# A light-chain-led site on a dehydrogenase domain: notebook

An arginine on an edge strand, set among prolines and greasy side chains, gives this site its character. A binder here has to satisfy a positive charge and cover an oily surface at the same time. The target is the Glu/Leu/Phe/Val dehydrogenase dimerization domain-containing protein from Alphaproteobacteria, and the binder is an antibody Fv with a heavy chain (HC) and a light chain (LC).

Target sequence: MALPQDTSHMPPEEVVPFRDAESGASGVIALHSTALGPAAGGCRFWRYASDQDAVVDALRLAEGMALKNALADLPFGGGKAVLRCPDRPHDRAALFRAFGRVVRDLKGRYVTAEDVGTGVADMEVVAGETRHVAGLPPRDGRPG

Starting Fv, HC then LC: VH: EVKLLESGPGLVQPSQTLSLTCTVSGFSGKNVLESWVRQPPGKGLEWIAAISDKDKKSYNSALKSRLSINRDTSKSQVFLKMNSLQTEDTAIYFCTRAEKSRLLQYWGPGTMVTVSS VL: DIQMTQSPPSLSASLGDKVTITCQASQDVFLYLAWYQQKPGKAPRQLIRYTIILSLGTPSRFSGSGSGRDFSFSISNVASEDIASYYCLQLDDAQTFGAGTKLEIK

Modelled complex:
Amino acid sequence: MALPQDTSHMPPEEVVPFRDAESGASGVIALHSTALGPAAGGCRFWRYASDQDAVVDALRLAEGMALKNALADLPFGGGKAVLRCPDRPHDRAALFRAFGRVVRDLKGRYVTAEDVGTGVADMEVVAGETRHVAGLPPRDGRPG
Amino acid sequence: EVKLLESGPGLVQPSQTLSLTCTVSGFSGKNVLESWVRQPPGKGLEWIAAISDKDKKSYNSALKSRLSINRDTSKSQVFLKMNSLQTEDTAIYFCTRAEKSRLLQYWGPGTMVTVSS
Amino acid sequence: DIQMTQSPPSLSASLGDKVTITCQASQDVFLYLAWYQQKPGKAPRQLIRYTIILSLGTPSRFSGSGSGRDFSFSISNVASEDIASYYCLQLDDAQTFGAGTKLEIK
């Protein structure tokens, strides 16, 4: 069956699964493209049935961010993070600190922000670990 | 484009030391892991050793006492030495490289090493 | 050391079949598992990384699934060019290959 449009489905440039036993954090950062600049996209906090489902979601969303940023003529590639909401009691700030350390270790290849399930308070926790956070309140995202 | 090429002695005698060199050319990224993998004739793949860009070394535990892995970043080369060769060490030896997330995406064509008296 | 138990050791399939190969790790390896194809006389080629991600140039009829300790690799619509040996590889600290699966077309 011929596709209705010319679509290329390129694999991501980098995938960073992460797990932190102390906090219980687990998830995936997908860097679809860094050709135009750092991969940029938010962090989704969501319940997933499996680690595989989290990876699938991260990949789909990162590719979408690559298209979105390119269409806006921004100097960013496409990225996205998913952080799994644990099925058990957890320390939310500890989860986001662990995520922040993973972002820090990417040394600017990924810039995170809020997305579904996350908000300003979560990104402020992440900002305590790394400078590579955008989309803090529209009030503080100018410039920056 | 990243390319890997193994070089080695071909034929060696039992009890001798194997020295293999992997020369890497093309784009060089960060967070790389360089590894050696061997395959005896008609058998499966066996990981031997790895070295990271921070000089963290790891070895197959069954072979560790006979192995040494090193690199020379100025020449883009990775070296494997294996002491006390036996006929069971006859294999094709591959060098591999993982970039971004430690995946073995790049493989050399392999070099045959025959250990025979 | 982590052990990888790969099954089956060999498969015989007809063109167009779907085949499935499994690997079980002796301990939790999260998502750090890749699948390789090796044709006779050639270096292995990575087909899948991080359990499910197709490497560049891998046809979409190849797929992977799993996490933790239990992993599967499938080829739908098997073609003659799929005649090869297939290996799983865990990539956590040390690296461990499964024993391999030889695919033949009957």

Every structure and outcome below was computed by a prediction model, not measured, and real binding may differ. Numbering runs sequentially along each chain shown, not by an antibody scheme.

The arginine is target Arg19. In the starting design, LC Asp28 formed a salt bridge with it. LC Phe30, Leu31 and Tyr32 covered Pro17 and its surroundings, while LC Tyr50, Ile52, Ile53 and Leu56 spread over the strand, the neighboring helix (Gln52, Val55, Val56, Leu59) and the Met10-Pro12 loop. HC contributed mainly Lys100, which paired with Glu13. This design was the first current lead.

## CDR-L1 and CDR-L2 over Pro17 and the helix

Step 1 made L31K + Y50F in LC. Once both were in place, the binder was predicted to grip the target far more loosely than the current lead, which stayed. Leu31 had packed on Pro17, Asp51 and Val55, and Tyr50 on Val15 and Pro17. The variant gave no dependable pose, so its new contacts can't be read. One likely problem is that lysine put a charge where a greasy side chain had been covering Pro17 and Val55.

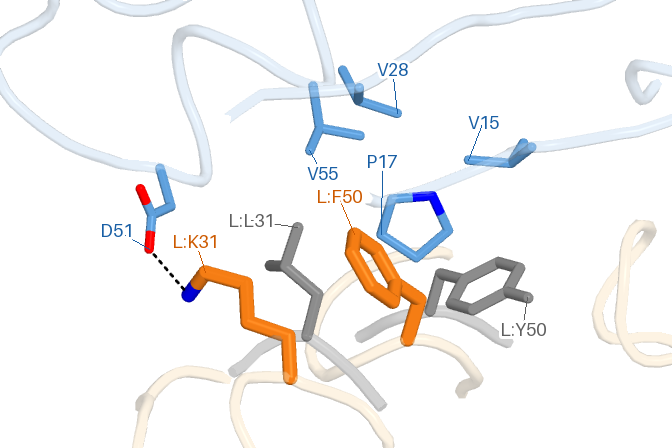
LC L31K and Y50F near target Val15, Pro17, Asp51 and Val55, with the old side chains gray, the new ones orange and the target's residues blue. Each close-up shows one of several predicted models, with close polar atoms joined by dashes; the text follows the consensus of the predictions, so the two can differ.

Step 2 made L31Y + R49S + I52L in LC. Against the current lead, this variant lost heavily on predicted affinity and was dropped. Leu31 was again the Pro17 and Val55 contact, the Arg49 side chain had hydrogen-bonded to the backbone of Pro12, and Ile52 had packed on Gln52, Val55 and Val56. The pose was again unreliable. Serine is probably too short to replace arginine's reach, but three edits moved together and none can be singled out.

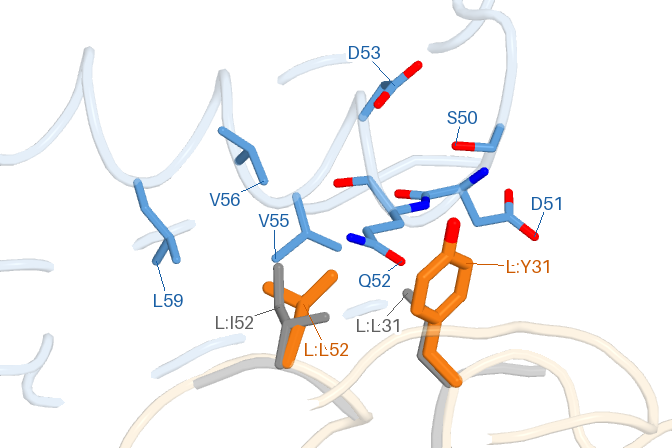
LC L31Y and I52L laid onto the earlier design's pose, near target Asp51, Gln52, Val55, Val56 and Leu59.

Step 3 made HC S101V with LC Y32F + I53M. The way I see it, the combination was a large predicted loss for binding, and the current lead stayed. Phe32 still packed on Pro17 but, without tyrosine's hydroxyl, no longer hydrogen-bonded to its backbone. Met53 kept Pro12 and Val15 but let go of Val55 and Leu59. HC Ser101 had only grazed Glu14 and Val15, and Val101 held nothing steadily. LC Leu56 also came off Pro11. The lost hydrogen bond and thinner helix contact probably both counted.

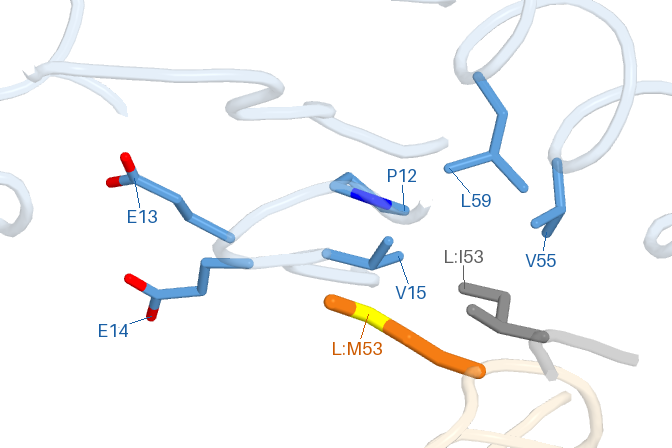
LC I53M near target Pro12, Val15, Val55 and Leu59.

## The Pro12 edge and the Arg19 strand

Step 4 made R49Q + I53V in LC. Once these were made, the binder was predicted to grip the target more tightly than the current lead, so both were carried forward. The contacts don't explain the gain: Gln49 lost the hydrogen bond to Pro12's backbone, and Val53 kept Pro12 and Val15 but gave up Val55 and Leu59. Perhaps the smaller valine simply fitted with less crowding.

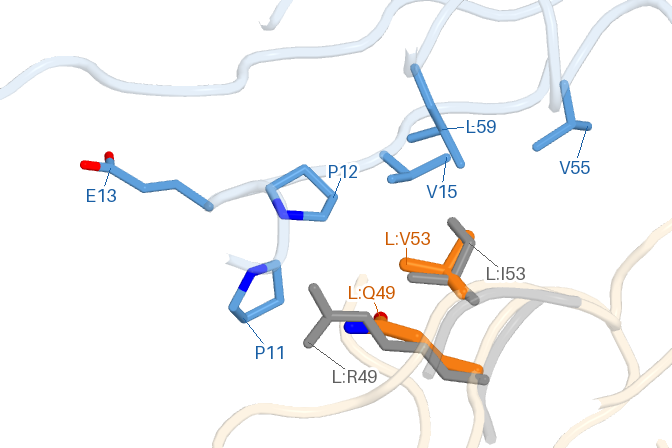
LC R49Q and I53V near target Pro11, Pro12, Val15, Val55 and Leu59.

Step 5 made F30R + I52W in LC. Against the current lead, the variant lost heavily on predicted affinity and was set aside. Phe30 had packed on Pro17, Phe18, Arg19 and Asp51, and Ile52 on the helix at Gln52, Val55 and Val56. No trustworthy pose came back. An arginine at position 30 would have brought a second positive charge toward Arg19, a plausible source of repulsion, though the much bulkier tryptophan arrived in the same step.

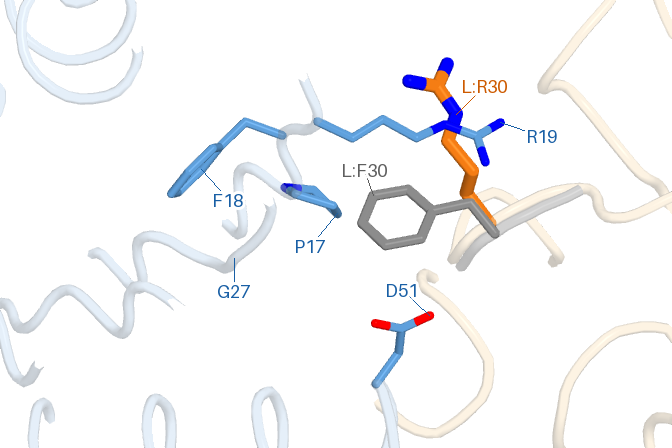
LC F30R laid onto the earlier design's pose, near target Pro17, Phe18, Arg19 and Asp51.

Step 6 made L54F + L56I + D92N in LC. The way I see it, this was a predicted non-event for binding, and the current lead stayed. Phe54 grazed Pro11 just as Leu54 had, and Ile56 still packed there. Asn92, lacking a charge, lost the salt bridge that Asp92 had made with Arg19. Asp28 could still pair with that arginine, which may be why the loss cost so little.

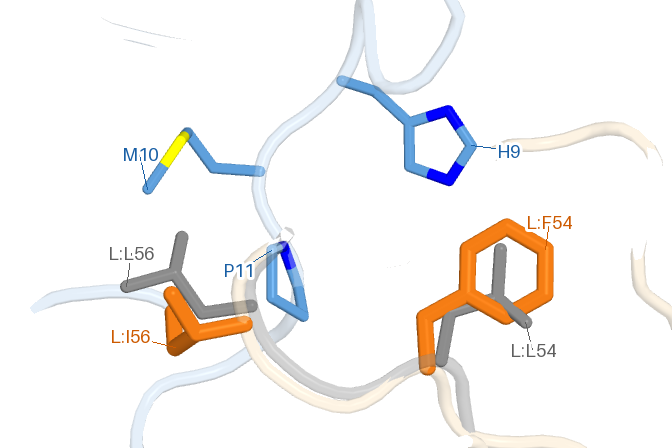
LC L54F and L56I near target His9, Met10 and Pro11.

## The helix face, the Pro11 loop and the strand at Val15

Step 7 made HC L33K + LC I52L. Once they were made, the binder was predicted to grip the target more tightly than the current lead, and both were carried forward. HC residue 33 had no steady target contact before or after. Leu52 stayed on Gln52 and Val55 but left Val56. Elsewhere, HC Lys100 moved onto Arg109 despite their like charges, LC Ser67 gained a hydrogen bond to Asp51, and LC Leu31 lost Val55. That mixture doesn't show which edit helped.

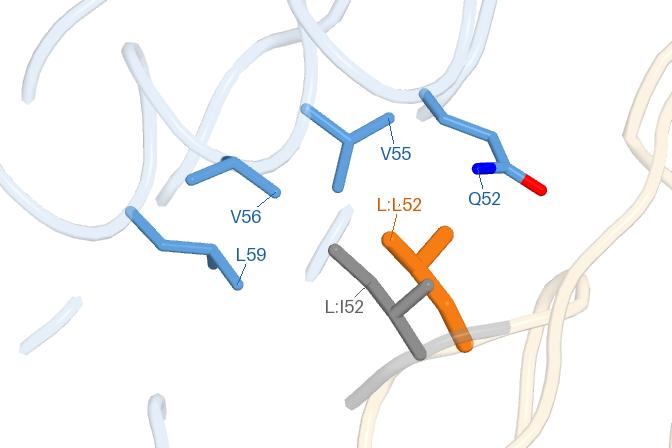
LC I52L near target Gln52, Val55, Val56 and Leu59.

Step 8 made L54F + L56H in LC. Against the current lead, the variant tied on predicted affinity and was not kept. Phe54 again only grazed Pro11, and His56 did little more, where Leu56 had packed properly. The tie suggests that this one contact, at the edge of the site, carried little weight.

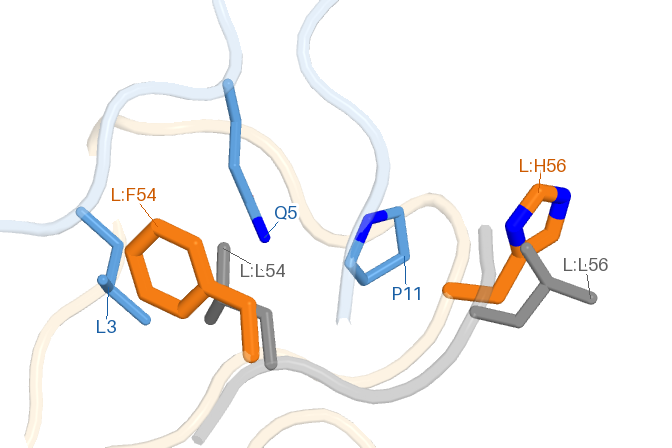
LC L54F and L56H near target Leu3, Gln5 and Pro11.

Step 9 made L31H + Y32M in LC. The way I see it, this was a large predicted loss for binding, so the current lead stayed. Leu31 had covered Pro17 and Asp51, while Tyr32 packed on Pro17 and hydrogen-bonded to its backbone. The model found no dependable pose. Methionine cannot make tyrosine's side-chain hydrogen bond, which may be part of the cost.

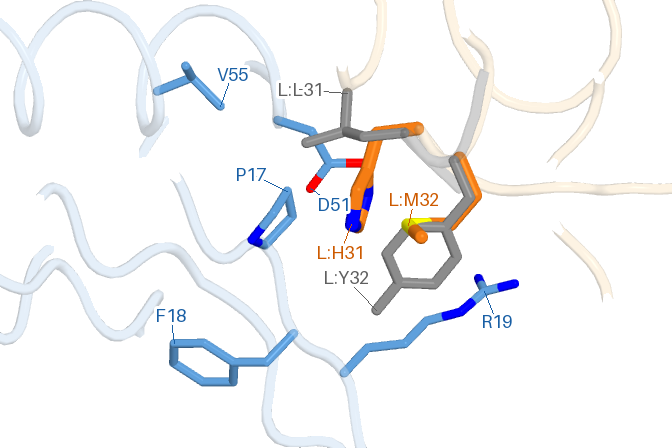
LC L31H and Y32M laid onto the earlier design's pose, near target Pro17, Phe18, Arg19, Asp51 and Val55.

Step 10 made HC N31A + LC Y50I. Once these were made, the binder was predicted to grip the target about as tightly as the current lead, which stayed. HC Asn31 had only brushed Lys107, and Ala31 touched nothing steadily. Ile50 kept Tyr50's packing on Val15 and Pro17, suggesting that a greasy surface suffices there. LC Leu31 and Leu52 gained Val55 and Val56, while contacts to Arg109, Leu59 and Asp51 were lost elsewhere.

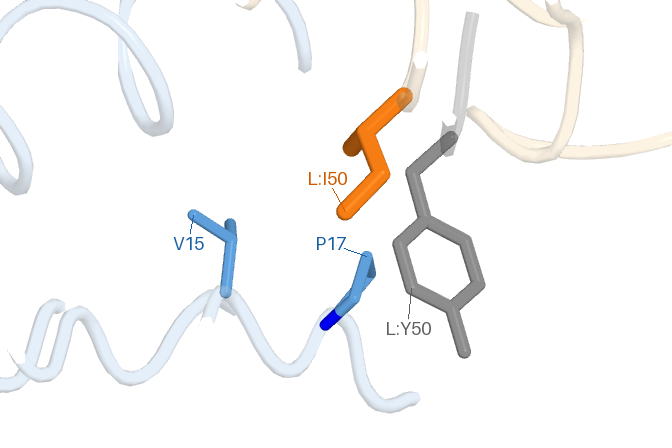
LC Y50I near target Val15 and Pro17.

## From the Val15 strand to Arg109

Step 11 made Y50R + L56F in LC. Against the current lead, the variant lost on predicted affinity and was dropped. The contacts don't readily say why. Arg50 kept Val15 and Pro17 and added a side-chain hydrogen bond to Val15's backbone, and Phe56 reached Met10 as well as Pro11. HC Leu103 gained Glu13, Glu14 and Val15, but HC Lys100 left Arg109 and LC Val53 left Leu59.

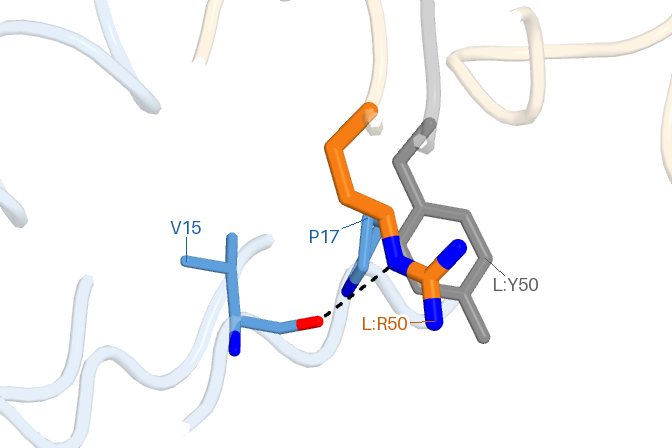
LC Y50R near target Val15 and Pro17.

Step 12 made HC K100E + LC D28Q. The way I see it, the pair was a large predicted loss for binding, and the current lead stayed. HC Glu100 did form a salt bridge with Arg109, but it also sat close to the like-charged Glu14. LC Gln28, being neutral, lost Asp28's salt bridge with Arg19. That lost charge pairing is a reasonable suspect, though the two edits were never separated.

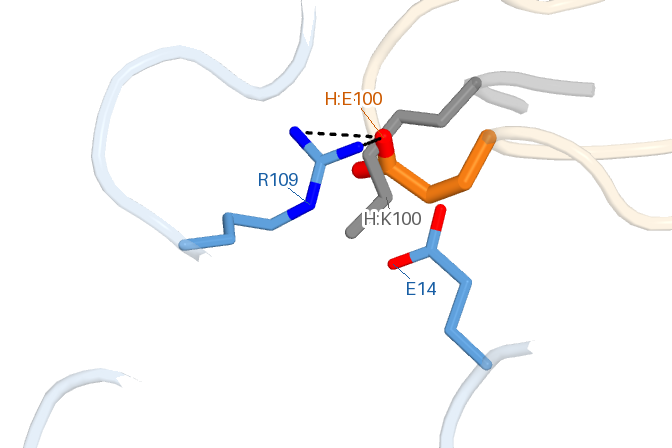
HC K100E near target Glu14 and Arg109.

Step 13 made F30Y + L31H + T51H in LC. Once all three were made, the binder was predicted to grip the target far more loosely than the current lead, which stayed. Phe30 had packed on Pro17, Phe18, Arg19, Ser26 and Asp51, Leu31 on Pro17 and Asp51, and Thr51 had just touched Gln52. No dependable pose emerged. Added polarity on this largely greasy patch may have hurt.

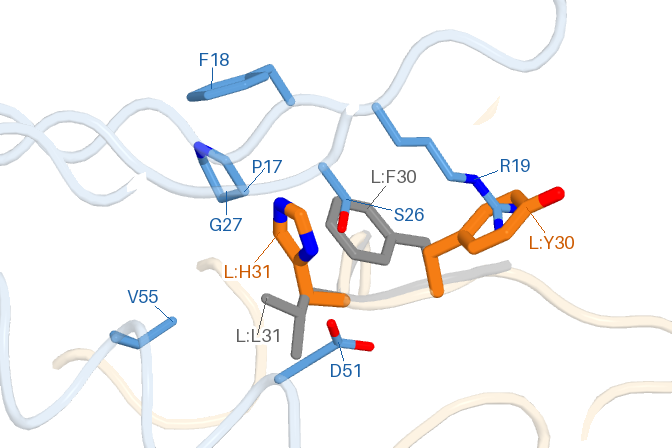
LC F30Y and L31H laid onto the earlier design's pose, near target Pro17, Phe18, Arg19, Ser26, Asp51 and Val55.

## The Lys107-Arg109 loop and its surroundings

Step 14 made HC N31D + K100N with LC L56M. Against the current lead, the variant won on predicted affinity, and all three edits were carried forward. HC Asp31 formed salt bridges with Lys107 and Arg109, where Asn31 had only brushed Lys107. HC Asn100 replaced a like-charged neighbor of Arg109 with a hydrogen-bonding one. LC Met56 reached Met10 as well as Pro11. The better charge match at the basic loop is the likeliest reason, but the edits share the credit.

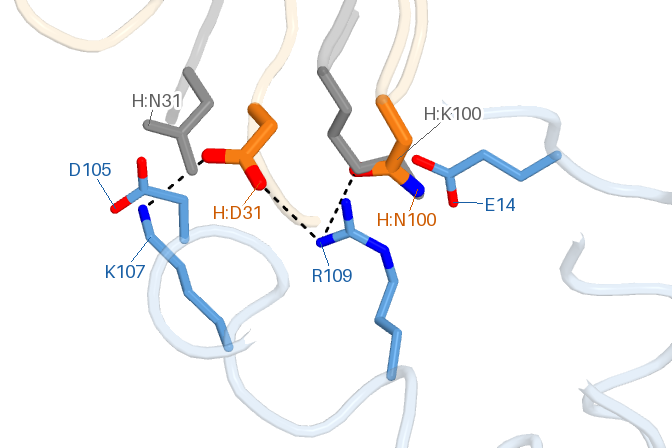
HC N31D and K100N near target Glu14, Asp105, Lys107 and Arg109.

Step 15 made D28I + M56F + D92A in LC. The way I see it, this was a large predicted loss for binding, and the current lead stayed. Asp28 had held Arg19 by a salt bridge and a backbone hydrogen bond; Ile28 only skimmed it. Phe56 kept Met10 and Pro11, while Ala92 lost a faint touch on Arg19. HC Asp31 also lost its bridge to Lys107. Leaving Arg19 without a charged partner probably mattered.

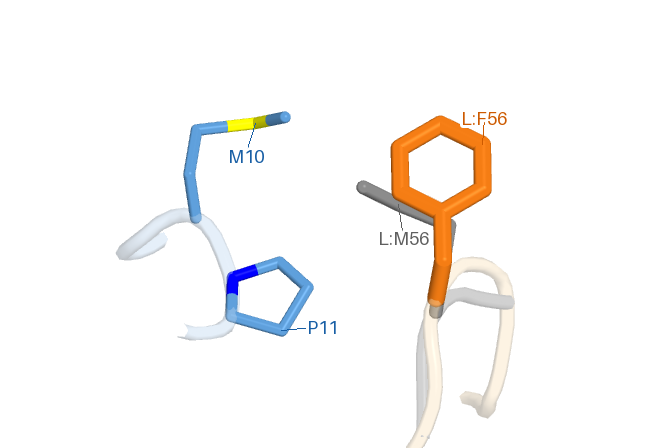
LC M56F near target Met10 and Pro11.

Step 16 made HC N100G + LC T51V. Once these were made, the binder was predicted to grip the target more loosely than the current lead, which stayed. Gly100, having no side chain, lost Asn100's hydrogen bond and packing on Arg109, and HC Asp31 lost its bridge there too. HC Ser101 gained hydrogen bonds to Glu14 and Val15's backbone, evidently not enough to compensate. LC Val51 gave up only a light touch on Gln52.

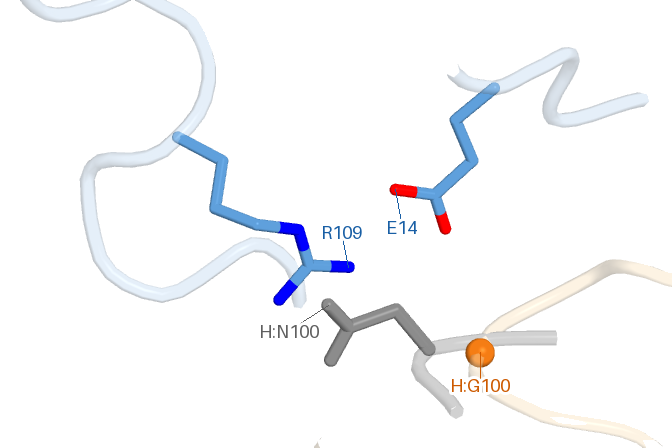
HC N100G near target Glu14 and Arg109.

Step 17 made L31F + V53I in LC. Against the current lead, the variant lost heavily on predicted affinity and was not kept. Ile53 held the same Pro12, Val15 and Leu59 contacts as Val53. Phe31 left Pro17 for Asp51, Gln52 and Val55, Phe30 lost Asp51, and Gly66 lost its backbone hydrogen bond to Gln52. The larger ring at position 31 may have disturbed its neighbors.

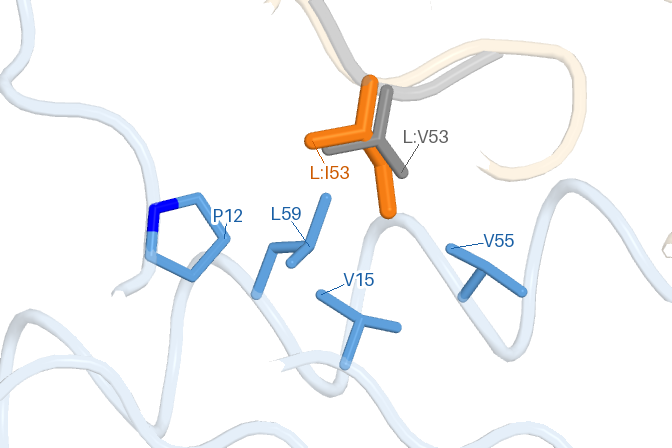
LC V53I near target Pro12, Val15, Val55 and Leu59.

The overall best was therefore the step 14 design, predicted to bind far better than the start. It carries HC N31D + L33K + K100N and LC R49Q + I52L + I53V + L56M.

Best design, HC then LC: VH: EVKLLESGPGLVQPSQTLSLTCTVSGFSGKDVKESWVRQPPGKGLEWIAAISDKDKKSYNSALKSRLSINRDTSKSQVFLKMNSLQTEDTAIYFCTRAENSRLLQYWGPGTMVTVSS VL: DIQMTQSPPSLSASLGDKVTITCQASQDVFLYLAWYQQKPGKAPRQLIQYTLVLSMGTPSRFSGSGSGRDFSFSISNVASEDIASYYCLQLDDAQTFGAGTKLEIK

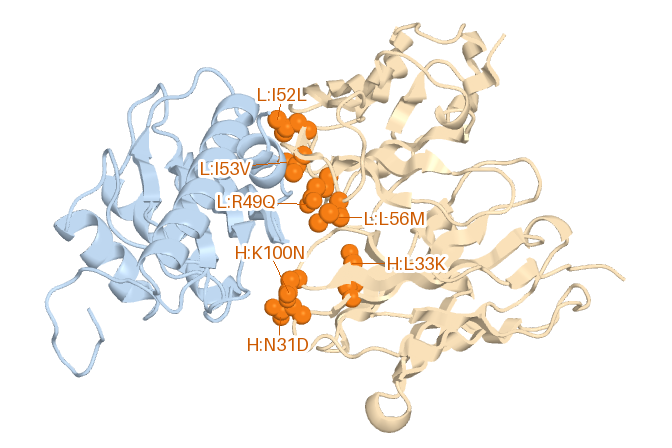
The whole final complex, target pale blue and binder pale orange, with the side chains that differ from the start shown as orange spheres.

## What this target wants from a binder

The predictions favor a light chain that does most of the work. Every step combined edits, so these lessons concern patterns, not proven single causes.

At LC 28, keep an acid for Arg19: both neutral replacements came in far worse. At LC 30, keep phenylalanine, since arginine and tyrosine both fell far behind. At LC 31, keep leucine over Pro17, because lysine, tyrosine, histidine and phenylalanine all did badly. At LC 32, keep tyrosine for its packing and its hydrogen bond to Pro17's backbone.

LC 50 favors a greasy or aromatic surface; isoleucine held level, while arginine came with a loss. LC 52 suits a mid-sized aliphatic side chain, though leucine appeared in both a gain and a large loss. LC 53 seems to prefer compact valine, with methionine and a return to isoleucine both in losing company. LC 56 is forgiving: isoleucine and histidine changed little, methionine came with a gain, and phenylalanine appeared only in losses.

On HC, an acid at 31 suits the basic Lys107-Arg109 loop, and asparagine at 100 suits Arg109, where glutamate and glycine did worse. Above all, avoid leaving Arg19 unpaired, placing acids beside Glu14, or putting charged or polar side chains into the patch over Pro17.